The most distinctive residue of this site is a phenylalanine in the middle of a strand, with another phenylalanine before it and a tyrosine after it. Three aromatic side chains in a row give a binder a broad, greasy surface to work with.

The target is the regulatory protein for the glycine cleavage pathway from Gammaproteobacteria, and the binder is a 94-residue minibinder. Every structure and every binding outcome below is computed; nothing here has been measured.

Target sequence: MLTMSMSRFFYGRGNWPGLRVEKLYAEYLLPVCSPLLLTGEKPLKTPEDLAKHTLLHDASRRDWQAYTRQLGLNHINVQQGPIFSHSAMVLQAAIHGQGIALANNVMAQSEIEAGRLVCPFNDVLVSKNAFYLVCP
Starting binder sequence: MKFRLGYDLEKIKDEKNLKKIVKAMEKYIKEQKKELKRYKGIKLKADLKKKYVIIDGVKNLLAILQLMYMLIDYVDMYGGGINPGDVVGFDIEN

Predicted starting complex, target first:
Amino acid sequence: MLTMSMSRFFYGRGNWPGLRVEKLYAEYLLPVCSPLLLTGEKPLKTPEDLAKHTLLHDASRRDWQAYTRQLGLNHINVQQGPIFSHSAMVLQAAIHGQGIALANNVMAQSEIEAGRLVCPFNDVLVSKNAFYLVCP
Amino acid sequence: MKFRLGYDLEKIKDEKNLKKIVKAMEKYIKEQKKELKRYKGIKLKADLKKKYVIIDGVKNLLAILQLMYMLIDYVDMYGGGINPGDVVGFDIEN
């Protein structure tokens, strides 16, 4: 049983029985890569160009599978590319130009602001997770 | 403003693992301070005996969310398989 004397912020799917729950900040996954991938021999300009680049996976291949399916790009091979066990590793790999990742908006924003990552496409994948304010 | 980043730390039975998580969080904060004003003044305090982490000096919601996300990541990495995503939260302290 979760015991609270005051409001608390939680990350999850929003299912905390017996508590008042309000979504505070939505999570979505956006494609990010090093700016270096926007130019050169294989410029990353449109989602079709994903076929020419390494996909960086966070925990599993499911996010890229969902993303490419959403865009009607079922021919892109989502079975290639390394799987990283944690989101921070994925971000660092993308920053170092190792490929393109689907990154959560919260963590990606700082790297985009710093110029270490760019978002080459506008399409996002809405996450089942979010940040919530949970009240007693 | 102080925030206690809370999850069930009893499940992290090895104090060495909690130390790894704390050191990783400290390193992350140090790196963010080099480039991001929202991290200026942020300090992390850990009580390894009472098994909690307090983050002090936070003035920005995005920084709070980023630190919470990184704690989830490091707990997943070093914490022996605990999934903090359903129960991790933080309290506001004075």

The central phenylalanine is target F10, between F9 and Y11. Nearby are target Y25, V106 and F131, which are also hydrophobic, and a more polar rim that includes S87, S110, E113 and R116. The binder covers this site mainly with helix 2, where L62, L65, Q66, Y69 and D73 all make contacts. Helix 1 adds E35, which forms a salt bridge with target R116, and strand 4 adds F90 and D91. Each mutant below is built on the working design, meaning the best one so far.

## Mutant 1: E35->D and Y69->F

The binding outcome for E35->D on helix 1 with Y69->F on helix 2, with the starting design as the point of comparison, is predicted to be a wash. The working design stays as it is.

D35 keeps the salt bridge with target R116. F69 still packs on target Y11, N104, M107 and F131, but loses the tyrosine's hydrogen bonds to E27 and N104. A likely reading is that the aromatic ring, which both residues share, does most of the work at position 69.

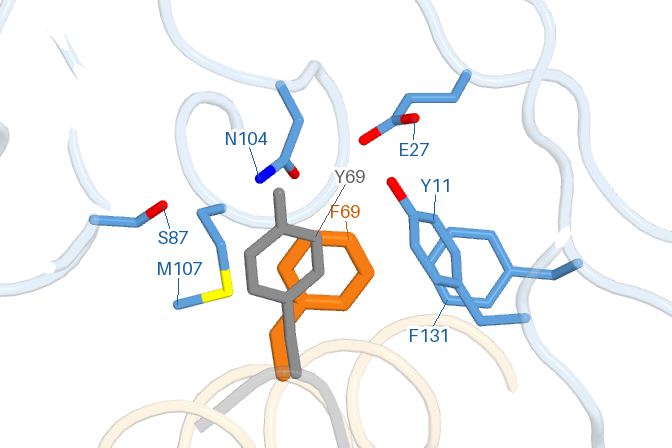
Y69->F in close-up, with the old side chain in gray, the new one in orange and target residues, including Y11, N104, M107 and F131, in blue. Only one of the repeated predictions is pictured each time, with dashes for its possible hydrogen bonds; some don't hold up in repeat predictions, and the text doesn't count them.

## Mutant 2: L62->Q and F90->K

For the variant with L62->Q on helix 2 and F90->K on strand 4, target affinity versus the working design is predicted to be lower. Neither replacement is kept.

L62 packs on target V106 and Q109; Q62 has only a hydrogen bond to Q109. F90 packs on target F9 and pairs with it backbone to backbone, and K90 loses both contacts. The whole binder also shifts, and E35 loses its salt bridge with R116. K90 now lies close to target R8, so repulsion between like charges probably contributes.

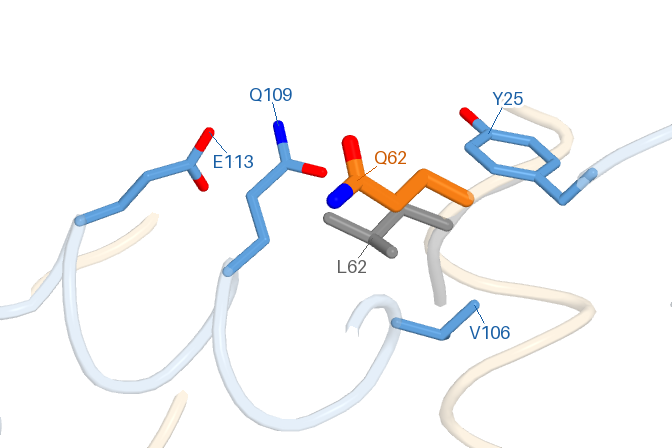
L62->Q in close-up, with target Y25, V106, Q109 and E113.

## Mutant 3: G85->F and V88->I

Two changes are made to the binder, both in the loop before strand 4: G85->F and V88->I. The predicted outcome for binding is no change, and the working design stands.

F85 gains packing on target Y11, which G85 only grazes. I88, like V88, makes only slight contact with F9, F10 and Y11. Elsewhere, D73 loses its hydrogen bond to the backbone of target S87. Valine and isoleucine are both aliphatic and close in size, which may be why so little changes at position 88.

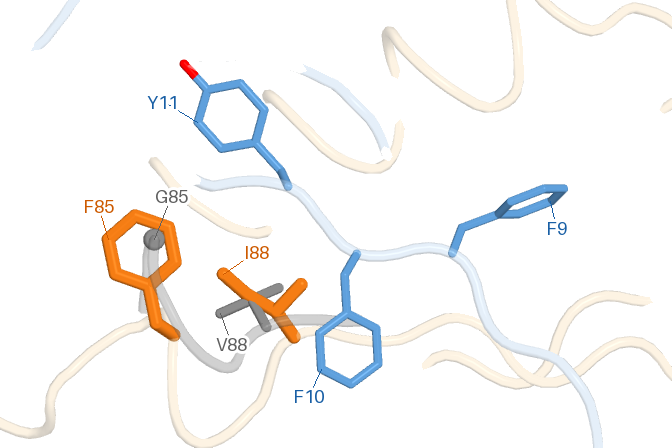
G85->F and V88->I in close-up, with target F9, F10 and Y11.

## Mutant 4: L65->M and D76->E

In the variant with L65->M and D76->E, both on helix 2, the interaction with the target is predicted to be preserved. The working design is not replaced.

M65 packs on the same three target residues as L65: Y25, V106 and F131. E76 loses the packing that D76 has on target H86, while I92 gains packing on R8. Leucine and methionine are both hydrophobic and similar in bulk, so the even result is plausible.

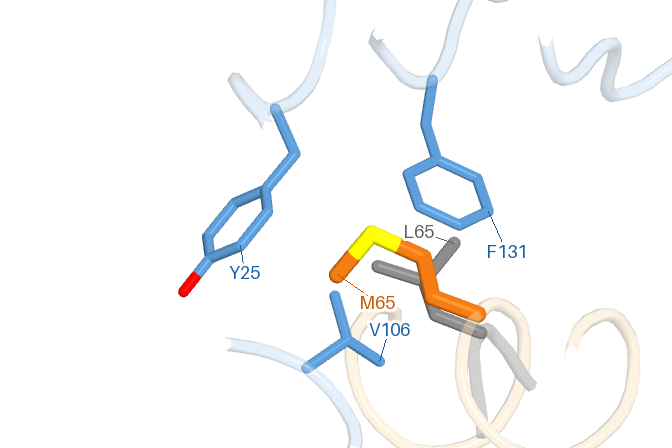
L65->M in close-up, with target Y25, V106 and F131.

## Mutant 5: V87->M and I92->E

Here is the call for V87->M in the loop and I92->E on strand 4: predicted binding is flat. The working design carries on unchanged.

M87 touches target F10 and Y11 only lightly, much as V87 touches F10. I92 has a slight contact with target M6, and E92 has one with S5. Yet M68 loses its packing on F10, and F90 loses its backbone hydrogen bond with F9. The contacts don't explain why those losses carry no predicted cost.

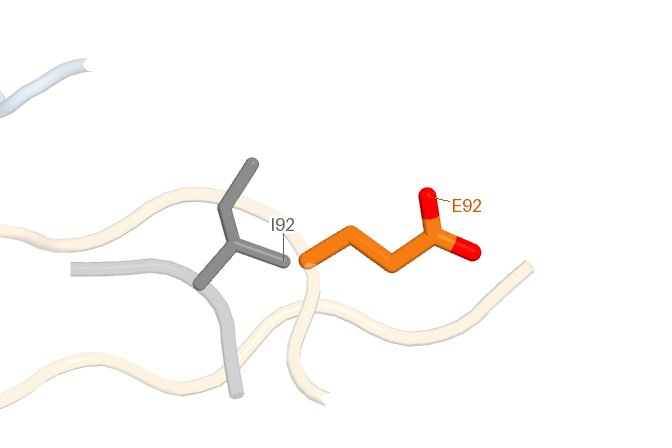
I92->E in close-up, with the old binder laid onto the new placement and no target residue close enough to be drawn.

## Mutant 6: P84->V and D86->E

If P84->V and D86->E are made, both in the loop before strand 4, the binder is predicted to bind the target equally well. Neither is carried forward.

Position 84 has no steady contact with the target before or after. D86 lightly touches target F10, Y11 and W16, and E86 loses even that. With so little contact to begin with, there is probably little to lose.

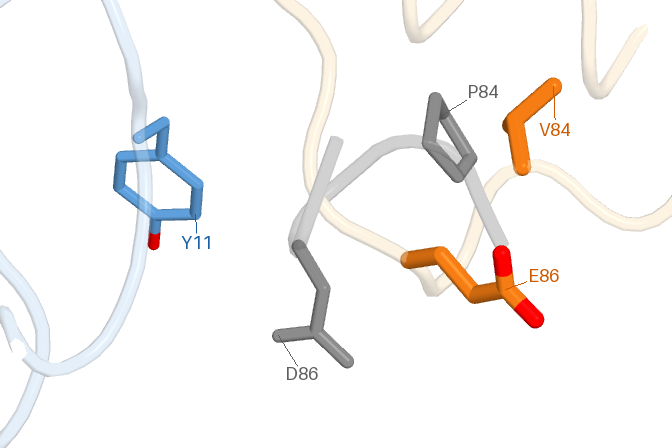
P84->V and D86->E in close-up, with target Y11.

## Mutant 7: L36->D and V88->W

The binding outcome for L36->D, in the loop after helix 1, with V88->W, in the loop before strand 4, is predicted to be a gain over the working design. Both replacements are carried forward.

L36 packs on target S110, and D36 barely reaches it. W88 packs on target R8 and F10, where V88 had only slight contact. Y69 swaps its hydrogen bond to E27 for one to S87. The tryptophan's large aromatic surface is the likelier source of the gain, since it suits F10, but the two replacements were not tested apart.

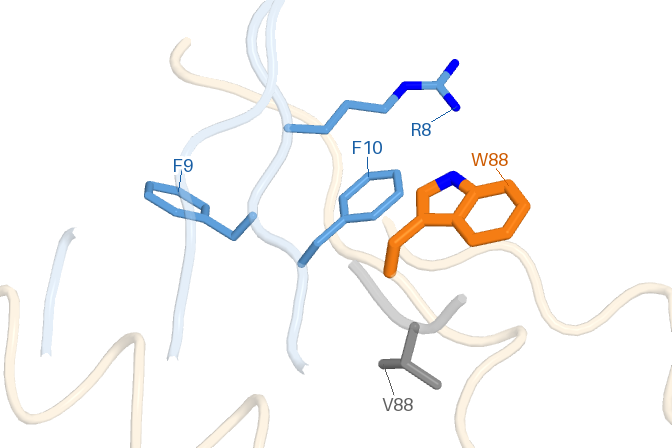
V88->W in close-up, with target R8, F9 and F10.

## Mutant 8: L65->F and G89->A

For the variant with L65->F on helix 2 and G89->A on strand 4, target affinity versus the new working design is predicted to be higher. Both replacements join the working design.

F65 packs on target F9, Y25 and F131, giving up V106. A89 keeps the backbone hydrogen bond with F9 and adds packing on it. L61 also gains packing on F9, and D86 picks up contacts with W16. An aromatic ring plausibly suits a pocket lined with aromatic residues, though A89 may share the credit.

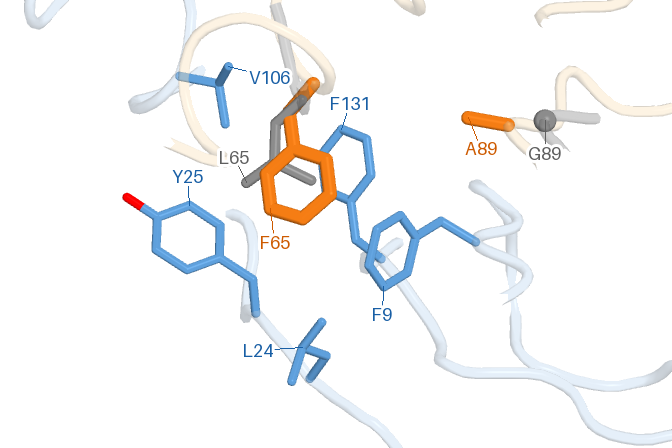
L65->F and G89->A in close-up, with target F9, L24, Y25, V106 and F131.

## Mutant 9: L61->F and Q66->E

Two changes are made to the binder, both on helix 2: L61->F and Q66->E. The predicted outcome for binding is a steep decline, so the working design keeps L61 and Q66.

F61 still packs on target F9, as L61 does. E66 keeps its packing on V106 and M107 but loses two hydrogen bonds, one to the backbone of V106 and one to S110. Putting a negative charge in place of a neutral amide beside hydrophobic residues is a likely cost, though the pair was tested together.

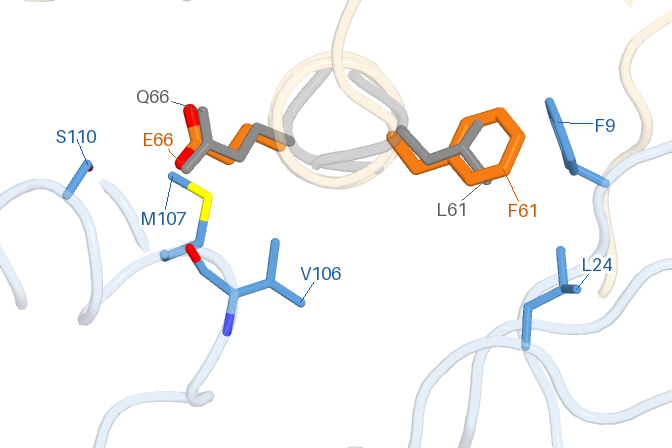
L61->F and Q66->E in close-up, with target F9, L24, V106, M107 and S110.

## Mutant 10: E35->K and L62->K

In the variant with E35->K on helix 1 and L62->K on helix 2, the interaction with the target is predicted to be weakened. The working design stays.

E35 has a salt bridge with target R116. K35 finds a different one, with E111, but now sits close to R116 with the same charge. K62 barely touches V106 and Q109, where L62 packs on both. Repulsion at R116 is a reasonable suspect, as is the loss of a hydrophobic side chain at 62.

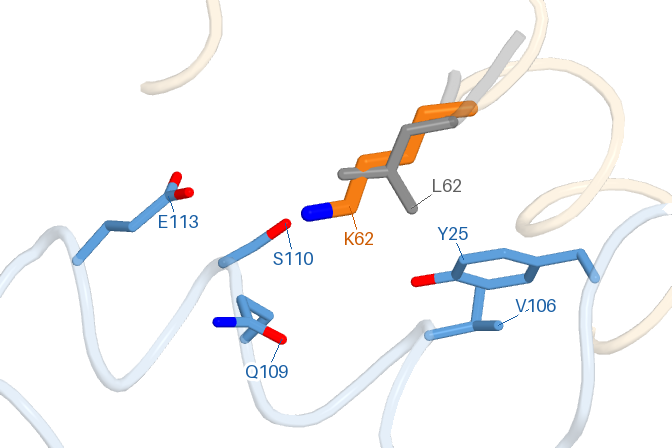
L62->K in close-up, with target Y25, V106, Q109, S110 and E113.

## Mutant 11: Y28->F and F65->Y

Here is the call for Y28->F on helix 1 and F65->Y on helix 2: predicted binding is sharply down. Neither replacement is kept.

F28 still packs on target M107, just as Y28 does. Y65 keeps Y25 and F131 and gains V106, but loses F9. Tyrosine's extra hydroxyl is polar, which may sit badly among hydrophobic neighbors. Even so, the contacts alone hardly account for so large a drop.

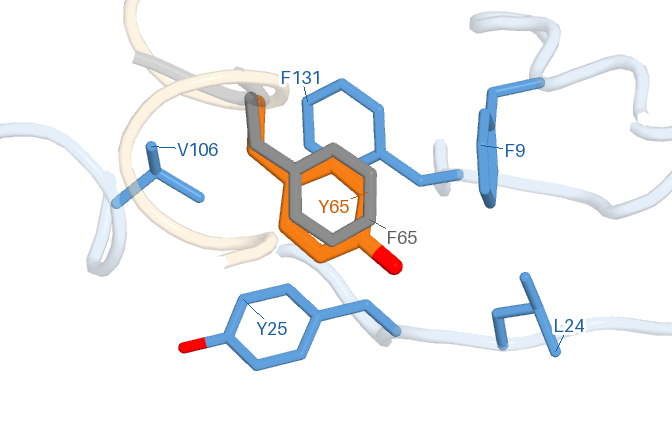
F65->Y in close-up, with target F9, L24, Y25, V106 and F131.

## Mutant 12: D73->L and G85->S

If D73->L on helix 2 and G85->S in the loop are made, the binder is predicted to bind the target worse. The working design remains.

The side chain of D73 hydrogen-bonds to the backbone of target S87 and A88. L73 packs on H86 instead. Position 85 has no steady contact either way, though D86 and V87 nearby lose theirs with W16 and Y11. Leucine's side chain cannot form hydrogen bonds, which probably matters here.

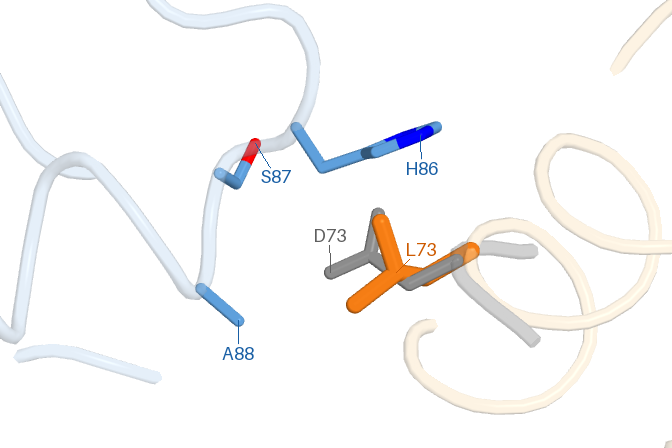
D73->L in close-up, with target H86, S87 and A88.

## Mutant 13: R38->N and F65->I

The binding outcome for R38->N, in the loop after helix 1, with F65->I on helix 2, is predicted to be a heavy loss against the working design. Both are dropped.

R38 forms a salt bridge with target E113, and F65 packs on F9, Y25 and F131. For this mutant the model does not settle on a trustworthy placement, so there are no new contacts to interpret. Asparagine carries no charge to pair with E113, and isoleucine has no aromatic ring; either could contribute.

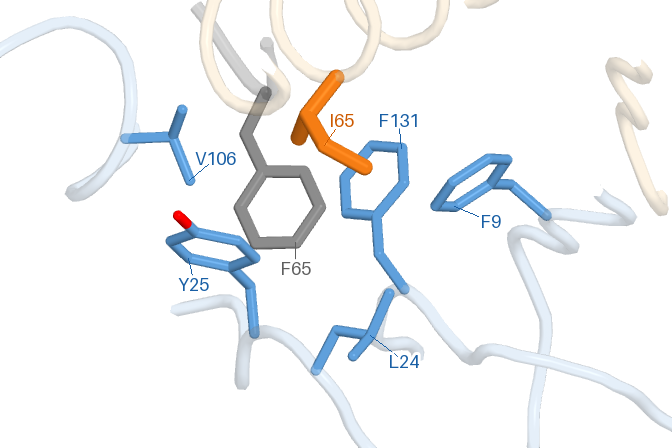
F65->I in close-up, with target F9, L24, Y25, V106 and F131.

## Mutant 14: L62->K and D91->E

For the variant with L62->K on helix 2 and D91->E on strand 4, target affinity versus the working design is predicted to be much lower. The working design is unchanged.

K62 packs on target Q109 but no longer on V106. D91 packs on S7 and pairs with it backbone to backbone; E91 only grazes S7 and M6. F65 gains L24 and V106 but loses F9. A charged lysine is a poor match for V106, which may be part of the cost.

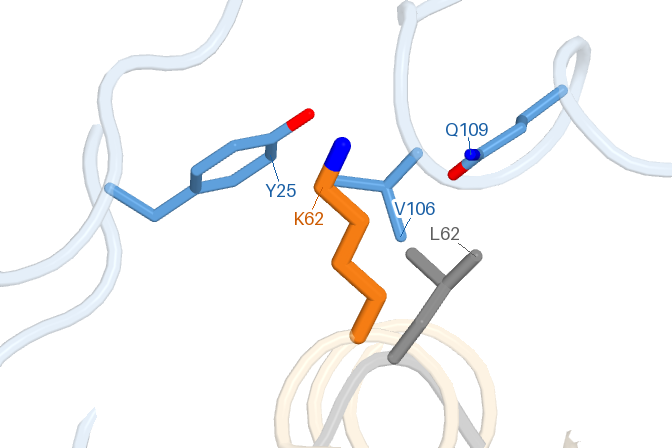
L62->K in close-up, with target Y25, V106 and Q109.

## Mutant 15: D73->I and A89->D

Two changes are made to the binder: D73->I on helix 2 and A89->D on strand 4. The predicted outcome for binding is a decline, and neither is adopted.

I73 packs on target H86 and loses D73's hydrogen bonds to the backbone of S87 and A88. D89 gains a salt bridge with R8, but gives up A89's packing on F9 and its backbone hydrogen bond there. The new salt bridge apparently does not make up for what is lost.

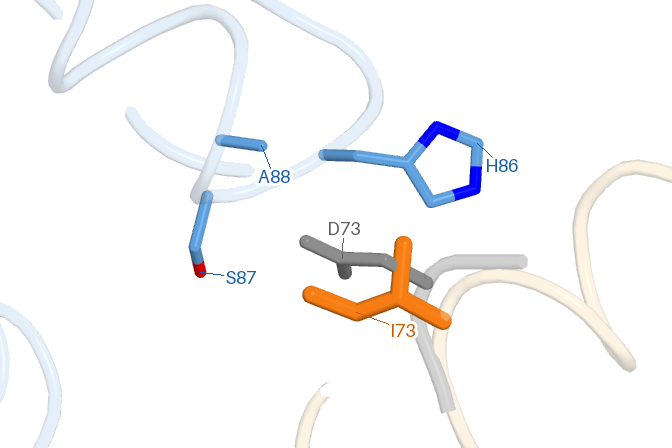
D73->I in close-up, with target H86, S87 and A88.

## Mutant 16: G80->E and V87->Y

In the variant with G80->E and V87->Y, both in loops, the interaction with the target is predicted to be strengthened. Both replacements enter the working design.

Neither new side chain has a steady contact with the target, and V87's packing and backbone hydrogen bond with Y11 are gone. Elsewhere, L5 gains packing on F9, and F65 adds L24 and V106. Those gains also appear in mutant 15, which declines, so they cannot settle the matter. The contacts leave this gain unexplained.

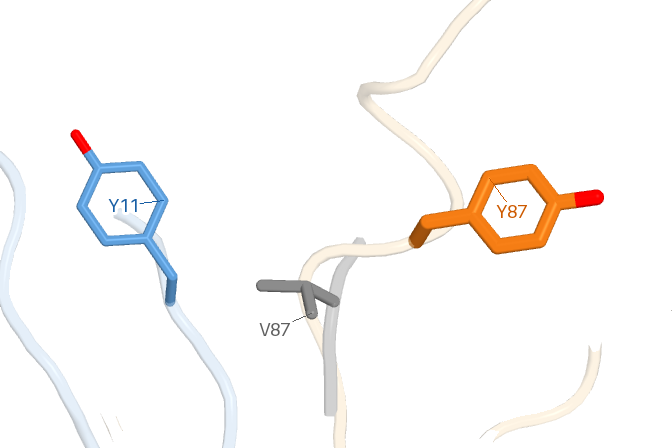
V87->Y in close-up, with target Y11.

## Mutant 17: Y69->Q and M77->E

Here is the call for Y69->Q and M77->E, both on helix 2: predicted binding is down. The working design keeps Y69 and M77.

Y69 packs on target N104, V106, M107 and F131 and hydrogen-bonds to E27. Q69 keeps only M107. E77 barely touches H86, where M77 packs, and D76 loses H86 too. Losing the aromatic ring at 69 is a likely cause, in line with the even result when phenylalanine stood there.

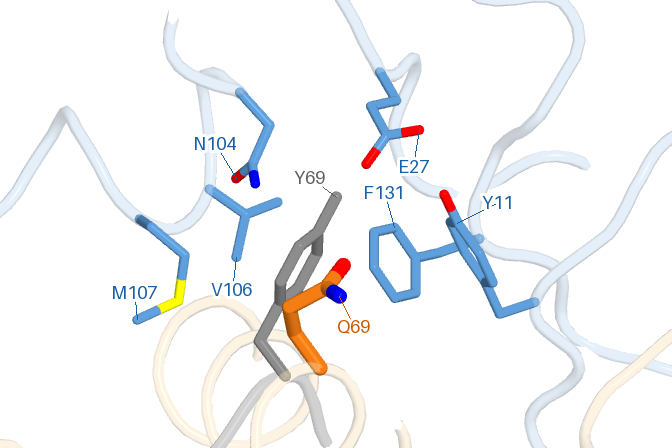
Y69->Q in close-up, with target Y11, E27, N104, V106, M107 and F131.

## The best design

The best design is mutant 16. It carries L36->D, L65->F, G80->E, V87->Y, V88->W and G89->A, and is predicted to bind far better than the starting design.

Final binder sequence: MKFRLGYDLEKIKDEKNLKKIVKAMEKYIKEQKKEDKRYKGIKLKADLKKKYVIIDGVKNLLAIFQLMYMLIDYVDMYGEGINPGDYWAFDIEN

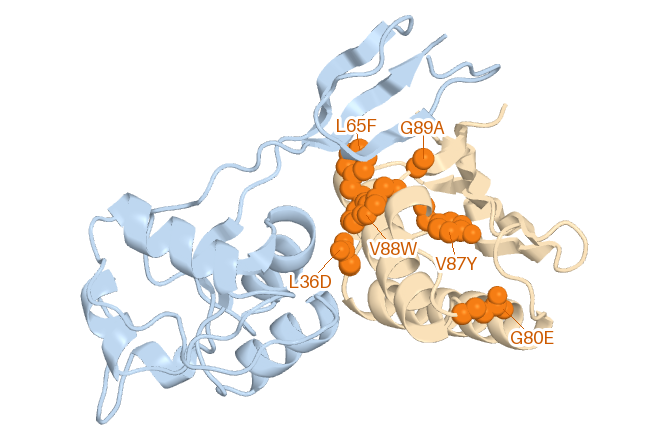
The whole final complex, with the target in pale blue, the binder in pale orange and the side chains that differ from the start as orange spheres.

## What this target wants from a binder

The predictions favor an aromatic, fully hydrophobic side chain at binder position 65, facing target F9, L24, Y25, V106 and F131. Phenylalanine came in with a gain, while tyrosine and isoleucine each appeared in a steep decline, always with a partner replacement. Position 69 also seems to want an aromatic ring: phenylalanine was tolerated, glutamine was not. At 88, tryptophan arrived with a gain where isoleucine made no difference.

Position 62 favors leucine against V106 and Q109; glutamine and lysine appeared only in declines. Around it, the polar contacts look specific. Glutamine suits 66, and aspartate suits 73, where both leucine and isoleucine came with losses. An acid at 35 suits target R116, and arginine at 38 pairs with E113, though its one replacement was tested alongside a change at 65.

On strand 4, the predictions favor keeping F90, a small alanine at 89, and D91, which forms a salt bridge with target R8 in the final model. Avoid lysine near R8 or R116, and avoid charge against the hydrophobic center. The loop at 84 to 86 looks more forgiving. The gain that came with E80 and Y87 is worth keeping, but not worth turning into a rule.